Target, the UPF0303 protein FDN13_05185 from Clostridiaceae (possibly a single domain of it): MEKLEIKLNEIEKQEKELQFDYFSSDSALKIGLIIIEKAKILSKPIAIDITKNSNKLFYYSFDGASPDNYEWIKRKNNVVNRFFRSSLYIGTKLKLINKTIEEKYLISSKEYAPFGGAFPIIIKNTGVVGTITVSGLSQEEDHNLVVESIKEYLKLLQNNKE

Starting design, a minibinder of 82 residues: NKELEEIIKKQAELVKAIEKGEADAEELEDELEKLQERLKKYEKELLKSGFFSEEERKLYFKAHRAIQNLEYYIFEYIQGNV

Backbone model:
Amino acid sequence: MEKLEIKLNEIEKQEKELQFDYFSSDSALKIGLIIIEKAKILSKPIAIDITKNSNKLFYYSFDGASPDNYEWIKRKNNVVNRFFRSSLYIGTKLKLINKTIEEKYLISSKEYAPFGGAFPIIIKNTGVVGTITVSGLSQEEDHNLVVESIKEYLKLLQNNKE
Amino acid sequence: NKELEEIIKKQAELVKAIEKGEADAEELEDELEKLQERLKKYEKELLKSGFFSEEERKLYFKAHRAIQNLEYYIFEYIQGNV
Repeated sequence: MEKLEIKLNEIEKQEKELQFDYFSSDSALKIGLIIIEKAKILSKPIAIDITKNSNKLFYYSFDGASPDNYEWIKRKNNVVNRFFRSSLYIGTKLKLINKTIEEKYLISSKEYAPFGGAFPIIIKNTGVVGTITVSGLSQEEDHNLVVESIKEYLKLLQNNKE
Repeated sequence: NKELEEIIKKQAELVKAIEKGEADAEELEDELEKLQERLKKYEKELLKSGFFSEEERKLYFKAHRAIQNLEYYIFEYIQGNV
């Protein structure tokens, strides 16, 4: 219980800190390439999806990724697009209260996977406009890969302004 | 290699327990977490050594895929989809 509450606070902090002034096709390309670089170290079989306003801006699938990864991305994205929170946040919250997404929210777990790996594209003073998603690792690793890639991208933007 | 083979073997045992309906969800999640930590520890040692034979690489990906499939299967089991 305490571990899950700490985890929720950490994810909430990530969602508050990892926001964008703007998000373009170029933003998606750069973040997608950062995710690919981080995953190449062990050539882990992941799929990457970046979608804004229902428009797919970036998709990449490593050799060894499966059609199941593509279907999991869709279910994770549905959680973000419905709740405006990362799929790991919703999954952790449901675990804390010991309920499934069907029990708590009366929606189908076959369409909504509260399972880590999808993170909201949050534009300051606007809100959630899309998703950055990885499937193919453990749910915490999928989530962390996305978060660390956004952090790196935002750091690169900061350094270029200076 | 014995660590990766043991991981795959344990994963297969957990899948069978799910199929028989003999498994408690909390116990499954605990066992999954243990397998994930074992694989992660193995990865760290490989990265430190810098050595990764082709046969070891293939077995590593097999173990990785097995654990991933187990995580998906446990999630579906908890949701009541399987």

The binder meets the target mainly through its third helix, supported by its second. At one end of the site lies a target loop bearing Leu42, Lys44 and Pro45. The middle is formed by target Gly64, Asn69 and the stretch from Ser135 to Glu141. At the other end, target Trp72, Ala113, Pro114 and Phe115 make a hydrophobic patch, bordered by Arg75 and Ser109. All structures are models, and every statement about binding is a prediction from the modelled interface, not a measurement.

## Glu43Ser and Phe61Ser

The first mutant shortens binder Glu43, which touches target Leu42 and forms a salt bridge with Lys44, and binder Phe61, which rests against target Ser43. Predicted binding is much weaker, and the binder cannot be placed reliably. Losing a charge pair and an aromatic surface together may leave this end poorly anchored.

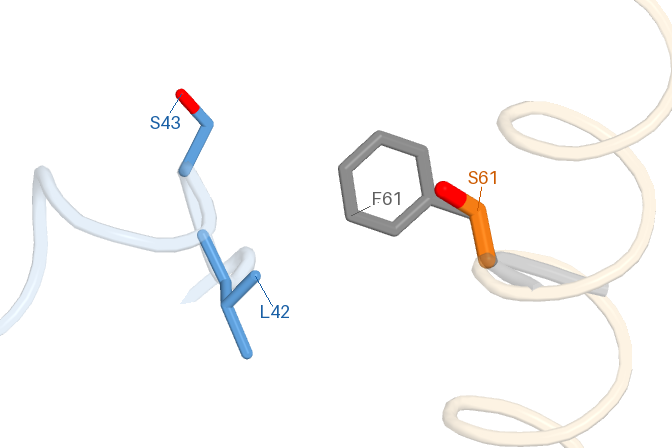
Phe61Ser near target Leu42 and Ser43, overlaid on the parent's pose, with the old side chain gray, the new one orange and target residues blue. Dashes in these pictures mark polar contacts in a single prediction; some don't hold up in repeat predictions, and the text doesn't count them.

## Glu76Asp and Asn81His

Binder Glu76 pairs with target Arg75, while binder Asn81 hydrogen-bonds to target Ser109 and touches Lys110. With Glu76Asp and Asn81His, the modelled interface deteriorates sharply, leaving no dependable binding mode. Aspartate may fall short of the arginine, or histidine may fit poorly in place of the small amide.

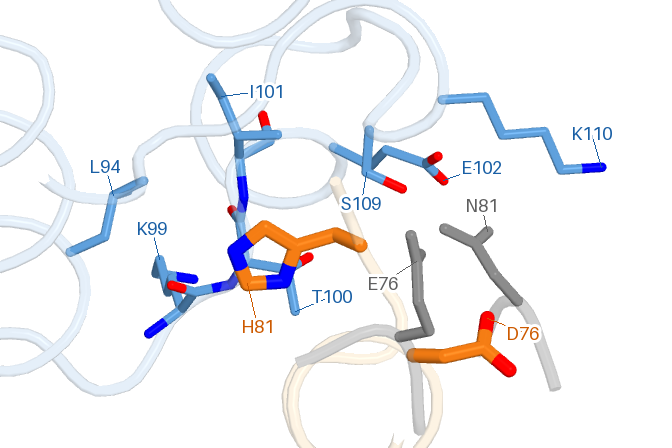
Asn81His and Glu76Asp on the parent's pose, with target residues including Thr100, Ser109 and Lys110.

## Glu43His and Glu76Leu

This mutant replaces the binder glutamates that pair with target Lys44 and Arg75. Predicted binding is far weaker, and the binder's position becomes uncertain. Neither new residue is negatively charged, so the loss of salt bridges at both ends of the site is a plausible cause.

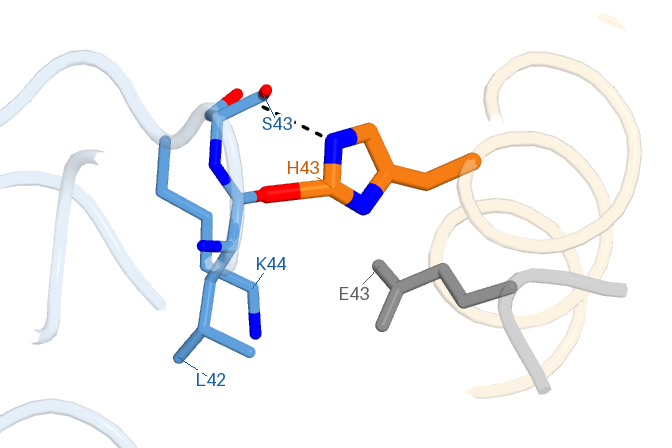
Glu43His beside target Leu42, Ser43 and Lys44.

## Leu47Ile and Asn81Glu

Here the changes fall on binder Leu47, which lies against target Leu42, and on Asn81, the partner of target Ser109 and Lys110. The modelled interface deteriorates greatly. Ile47 still reaches Leu42, but Glu81 finds no lasting partner, and binder Phe75 loses touch with target Ala113. The pattern suggests a loosening of the binder's C-terminal end, although an effect of isoleucine cannot be excluded.

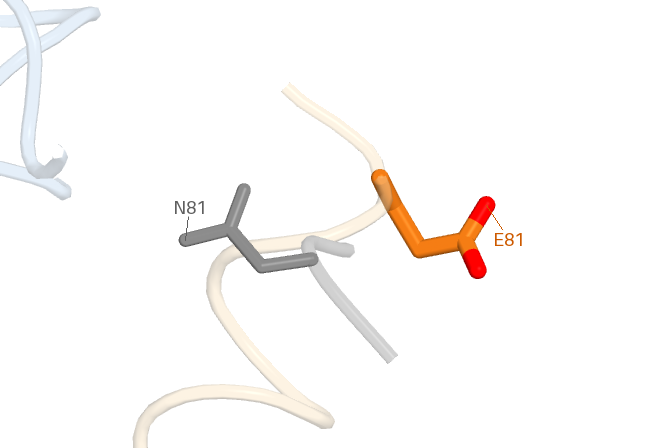
Asn81Glu, with the parent overlaid on the new pose and no target residue near enough to be drawn.

## Glu29Arg and Phe75Met

Binder Glu29 only grazes target Lys95, whereas binder Phe75 sits against target Trp72, Ala113, Pro114 and Phe115. Changing them to arginine and methionine makes predicted binding much weaker, and no trustworthy pose emerges. Flexible methionine probably fills the patch less well than a flat ring, and arginine may also be repelled by Lys95.

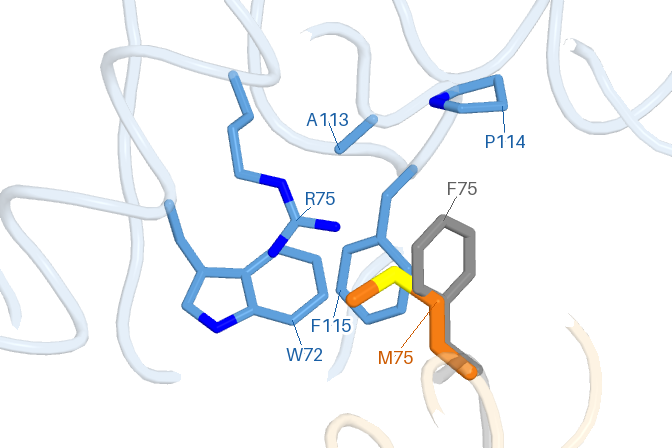
Phe75Met on the parent's pose, among target Trp72, Arg75, Ala113, Pro114 and Phe115.

## Tyr60Leu and Tyr72His

Binder Tyr60 contacts target Leu42, and binder Tyr72 lies against target Trp72 and Phe115 while hydrogen-bonding to Asn69 and Ser135. When they become leucine and histidine, the modelled interface improves, and this mutant becomes the parent sequence.

His72 keeps both aromatic neighbours and now hydrogen-bonds to target Trp72. Leu60 only brushes target Leu42, but binder Phe52 gains contact with that residue. Binder Gln68 also gains a hydrogen bond to target Asn69, and binder Glu76 meets target Trp72. The smaller side chains may let their neighbours settle closer, though the benefit cannot be assigned to either change alone.

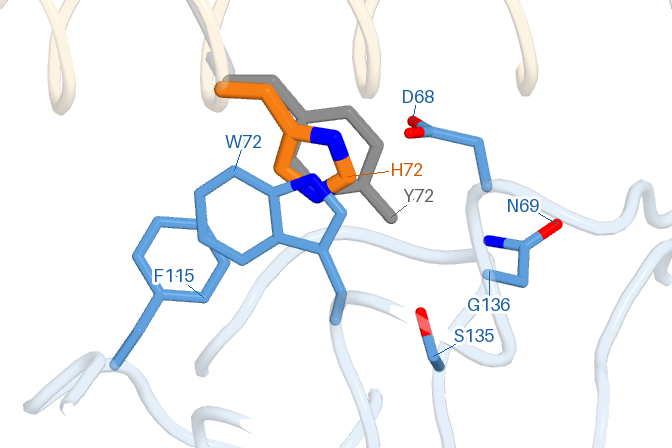
Tyr72His with target Asn69, Trp72, Phe115 and Ser135.

## Gln36Asp and His64Tyr

In the new parent sequence, binder Gln36 touches target Ser138, and binder His64 lies against target Pro45 and Leu137. Predicted binding is stronger with Gln36Asp and His64Tyr, and both are carried forward.

Asp36 hydrogen-bonds to Ser138, while Tyr64 keeps the histidine's contacts and extends to target Lys44. Asp36 comes near the like charge of target Glu141, but binder Lys40 now forms a salt bridge with that glutamate, which may offset the repulsion. Broader ring packing and the added polar contacts could both contribute.

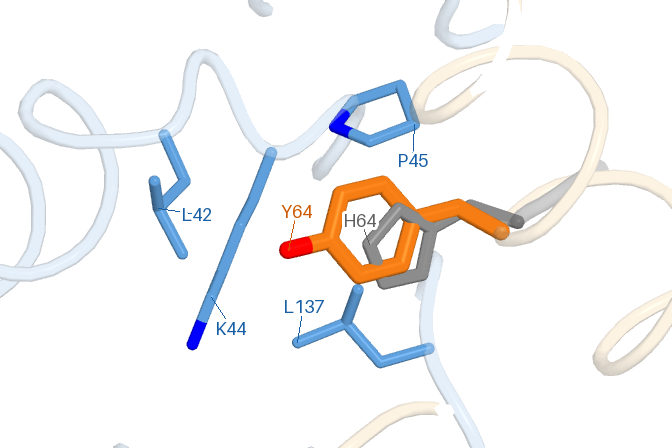
His64Tyr with target Leu42, Lys44, Pro45 and Leu137.

## Phe61Ser and Gln79Asn

Binder Phe61 now rests against target Pro45 and Gly64, and binder Gln79 against target Thr100 and Ser109. Replacing them with serine and asparagine leaves predicted binding essentially unchanged, so the parent sequence stays.

Ser61 makes only glancing contact with target Ser43 and Pro45, and the salt bridge from binder Glu43 to target Lys44 disappears. Asn79 retains Ser109, which binder Phe75 now also reaches. A loss at one end may be balanced by a closer fit at the other.

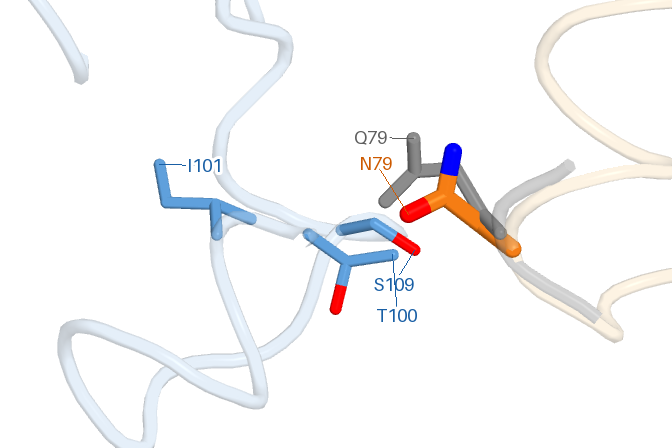
Gln79Asn near target Thr100, Ile101 and Ser109.

## Phe61Ser and Glu71Asp

The next mutant again removes the ring beside target Pro45 and Gly64, and also shortens binder Glu71, which touches target Phe115 and Ser138 and hydrogen-bonds to the backbone and side chain of Gln139. The modelled interface deteriorates severely, with no reliable placement of the binder. Since Ser61 is tolerated alongside Asn79, its effect seems to depend on the accompanying change.

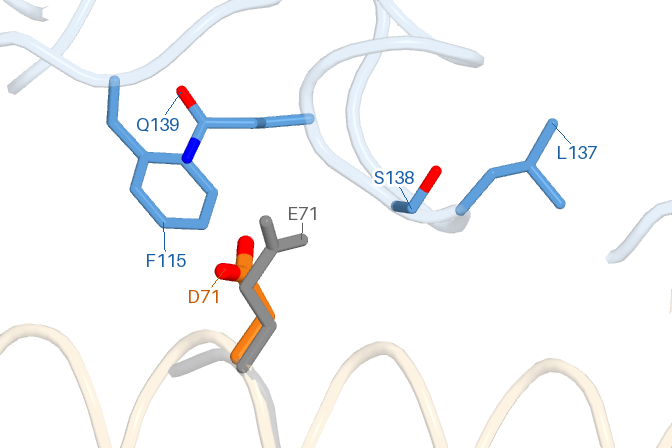
Glu71Asp on the parent's pose, beside target Phe115, Leu137, Ser138 and Gln139.

## Phe75Gln and Gln79Pro

These changes replace the binder's ring on the hydrophobic patch around target Phe115 and its glutamine beside target Thr100 and Ser109. Far weaker binding is predicted, and the complex has no well-defined arrangement. Glutamine is a polar substitute on a nonpolar surface, and proline may distort the end of the helix.

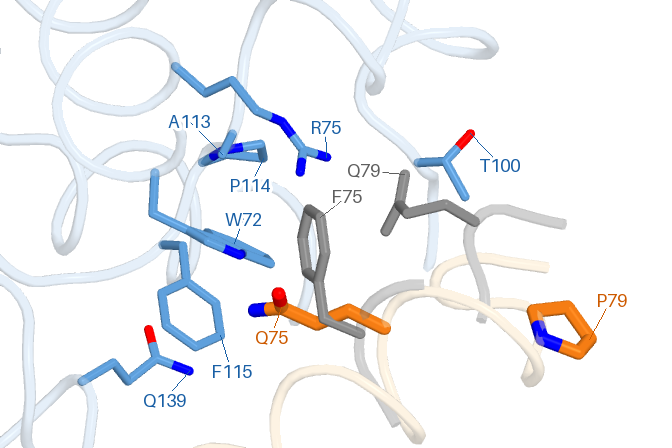
Phe75Gln and Gln79Pro on the parent's pose, with target residues including Trp72, Thr100, Pro114 and Phe115.

## Glu29Val and Arg65Trp

In this parent sequence, binder Glu29 forms a salt bridge with target Lys95, and binder Arg65 hydrogen-bonds to target Asn69. With valine and tryptophan in their places, predicted binding is much weaker. Val29 has no persistent contact, Trp65 merely skims target Pro45, Gly64 and Ser66, and binder Gln68 loses its hydrogen bond to the backbone of target Gly136. The nonpolar replacements apparently give up polar contacts without gaining useful packing.

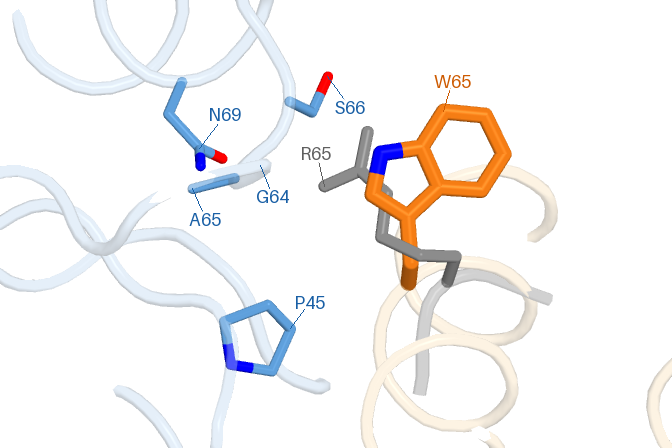
Arg65Trp near target Pro45, Gly64, Ser66 and Asn69.

## Glu71Asp and Gln79Asn

This mutant shortens both binder Glu71, the partner of target Phe115, Ser138 and Gln139, and binder Gln79, beside target Thr100 and Ser109. The modelled interface improves, giving a new parent sequence.

Asp71 keeps Phe115 and the hydrogen bonds to Gln139, and Asn79 keeps Ser109. Binder Ile67 now meets target Ser138 and binder Phe75 reaches Ser109, although binder Arg65 loses its bond to target Asn69. Shorter side chains may allow the helix to sit closer. Each change fares worse when paired with Phe61Ser instead, which suggests that Phe61 is worth keeping.

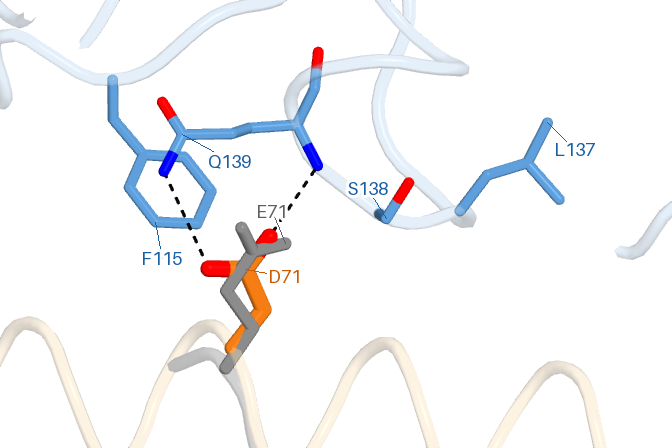
Glu71Asp with target Phe115, Leu137, Ser138 and Gln139.

## Arg65Lys and Gln68Ser

Binder Arg65 now hydrogen-bonds to the backbone of target Gly64. Binder Gln68 bonds to target Asn69 and the Gly136 backbone, and lies against Gly136 and Leu137. Substituting lysine and serine makes predicted binding far weaker. Neither new residue holds a stable contact, and the binder shifts, separating its Lys40, Phe61 and Ile67 from target Glu141, Gly64 and Ser138, respectively. The central hydrogen bonds probably help fix the position of the whole helix.

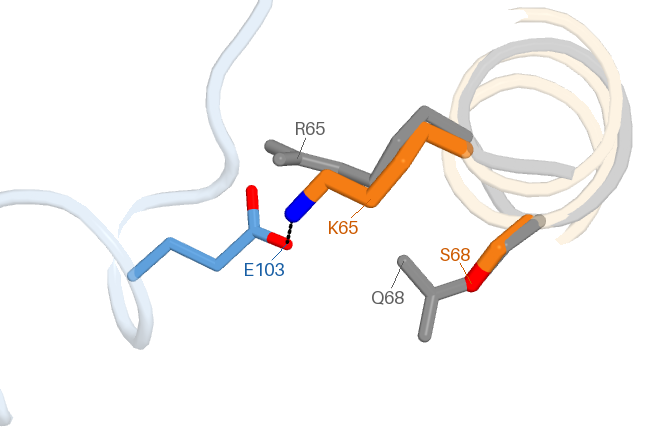
Gln68Ser and Arg65Lys near target Glu103, with the parent overlaid on the new pose.

## Phe61Ser and Arg65Lys

Both changes concern the binder's contact with target Gly64, which Phe61 touches along with Pro45, and to which Arg65 donates a hydrogen bond. A large deterioration of the modelled interface follows, and the pose is unresolved. Lysine preserves the charge but lacks arginine's broad hydrogen-bonding group, which may matter more once the neighbouring ring is gone.

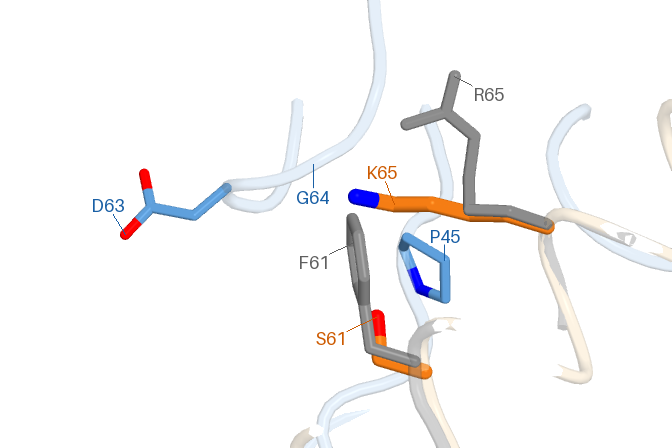
Phe61Ser and Arg65Lys on the parent's pose, beside target Pro45, Asp63 and Gly64.

## Leu60Trp and Arg65Tyr

Aromatic residues here replace binder Leu60, which touches target Leu42, and Arg65, bonded to the backbone of target Gly64. Predicted binding is much weaker, with no convincing placement of the binder. Tryptophan may crowd the Leu42 loop, and tyrosine may be unable to reproduce the arginine's bond.

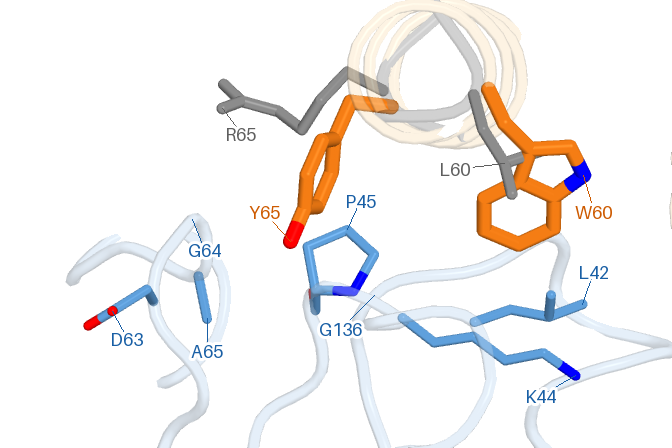
Arg65Tyr and Leu60Trp on the parent's pose, with target residues including Leu42, Lys44, Pro45 and Gly64.

## The resulting design

The best design overall carries Gln36Asp, Tyr60Leu, His64Tyr, Glu71Asp, Tyr72His and Gln79Asn. Its interface is modelled with confidence, and its predicted binding is much stronger than that of the starting design.

Final sequence: NKELEEIIKKQAELVKAIEKGEADAEELEDELEKLDERLKKYEKELLKSGFFSEEERKLLFKAYRAIQNLDHYIFEYINGNV

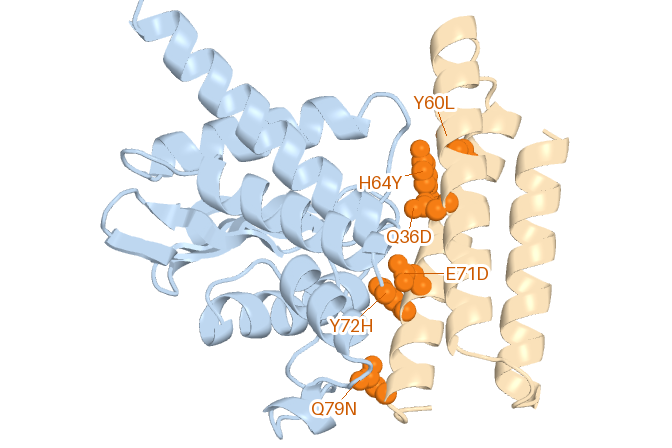
The final complex, with the target pale blue, the binder pale orange and side chains that differ from the start as orange spheres.

## What the predictions favor

Because the changes come in pairs, preferences at single positions remain inferences. The predictions favor a binder with nonpolar packing at both ends of the site. Phe75 covers the target patch around Trp72 and Phe115, with the compact His72 beside it. At the other end, Leu47, Phe52 and Leu60 gather around target Leu42, and the rings of Phe61 and Tyr64 meet target Pro45.

Between these ends, the models favor hydrogen bonds of suitable reach: long side chains at binder Arg65 and Gln68 for target Gly64, Asn69 and Gly136, and short ones at Asp36 and Asp71 for target Ser138 and Gln139. Small amides at binder positions 79 and 81 suit target Ser109. Around the rim, binder Glu29, Glu33, Glu43 and Glu76 complement target Lys95, Lys3, Lys44 and Arg75, and binder Lys40 pairs with target Glu141.

The predictions argue against replacing binder Phe75, Arg65 or Asn81, shortening Gln68, or disturbing the rim's salt bridges. Tryptophan at binder position 60 and proline at 79 also appear best avoided, and serine at 61 is tolerated in only one of the combinations tried.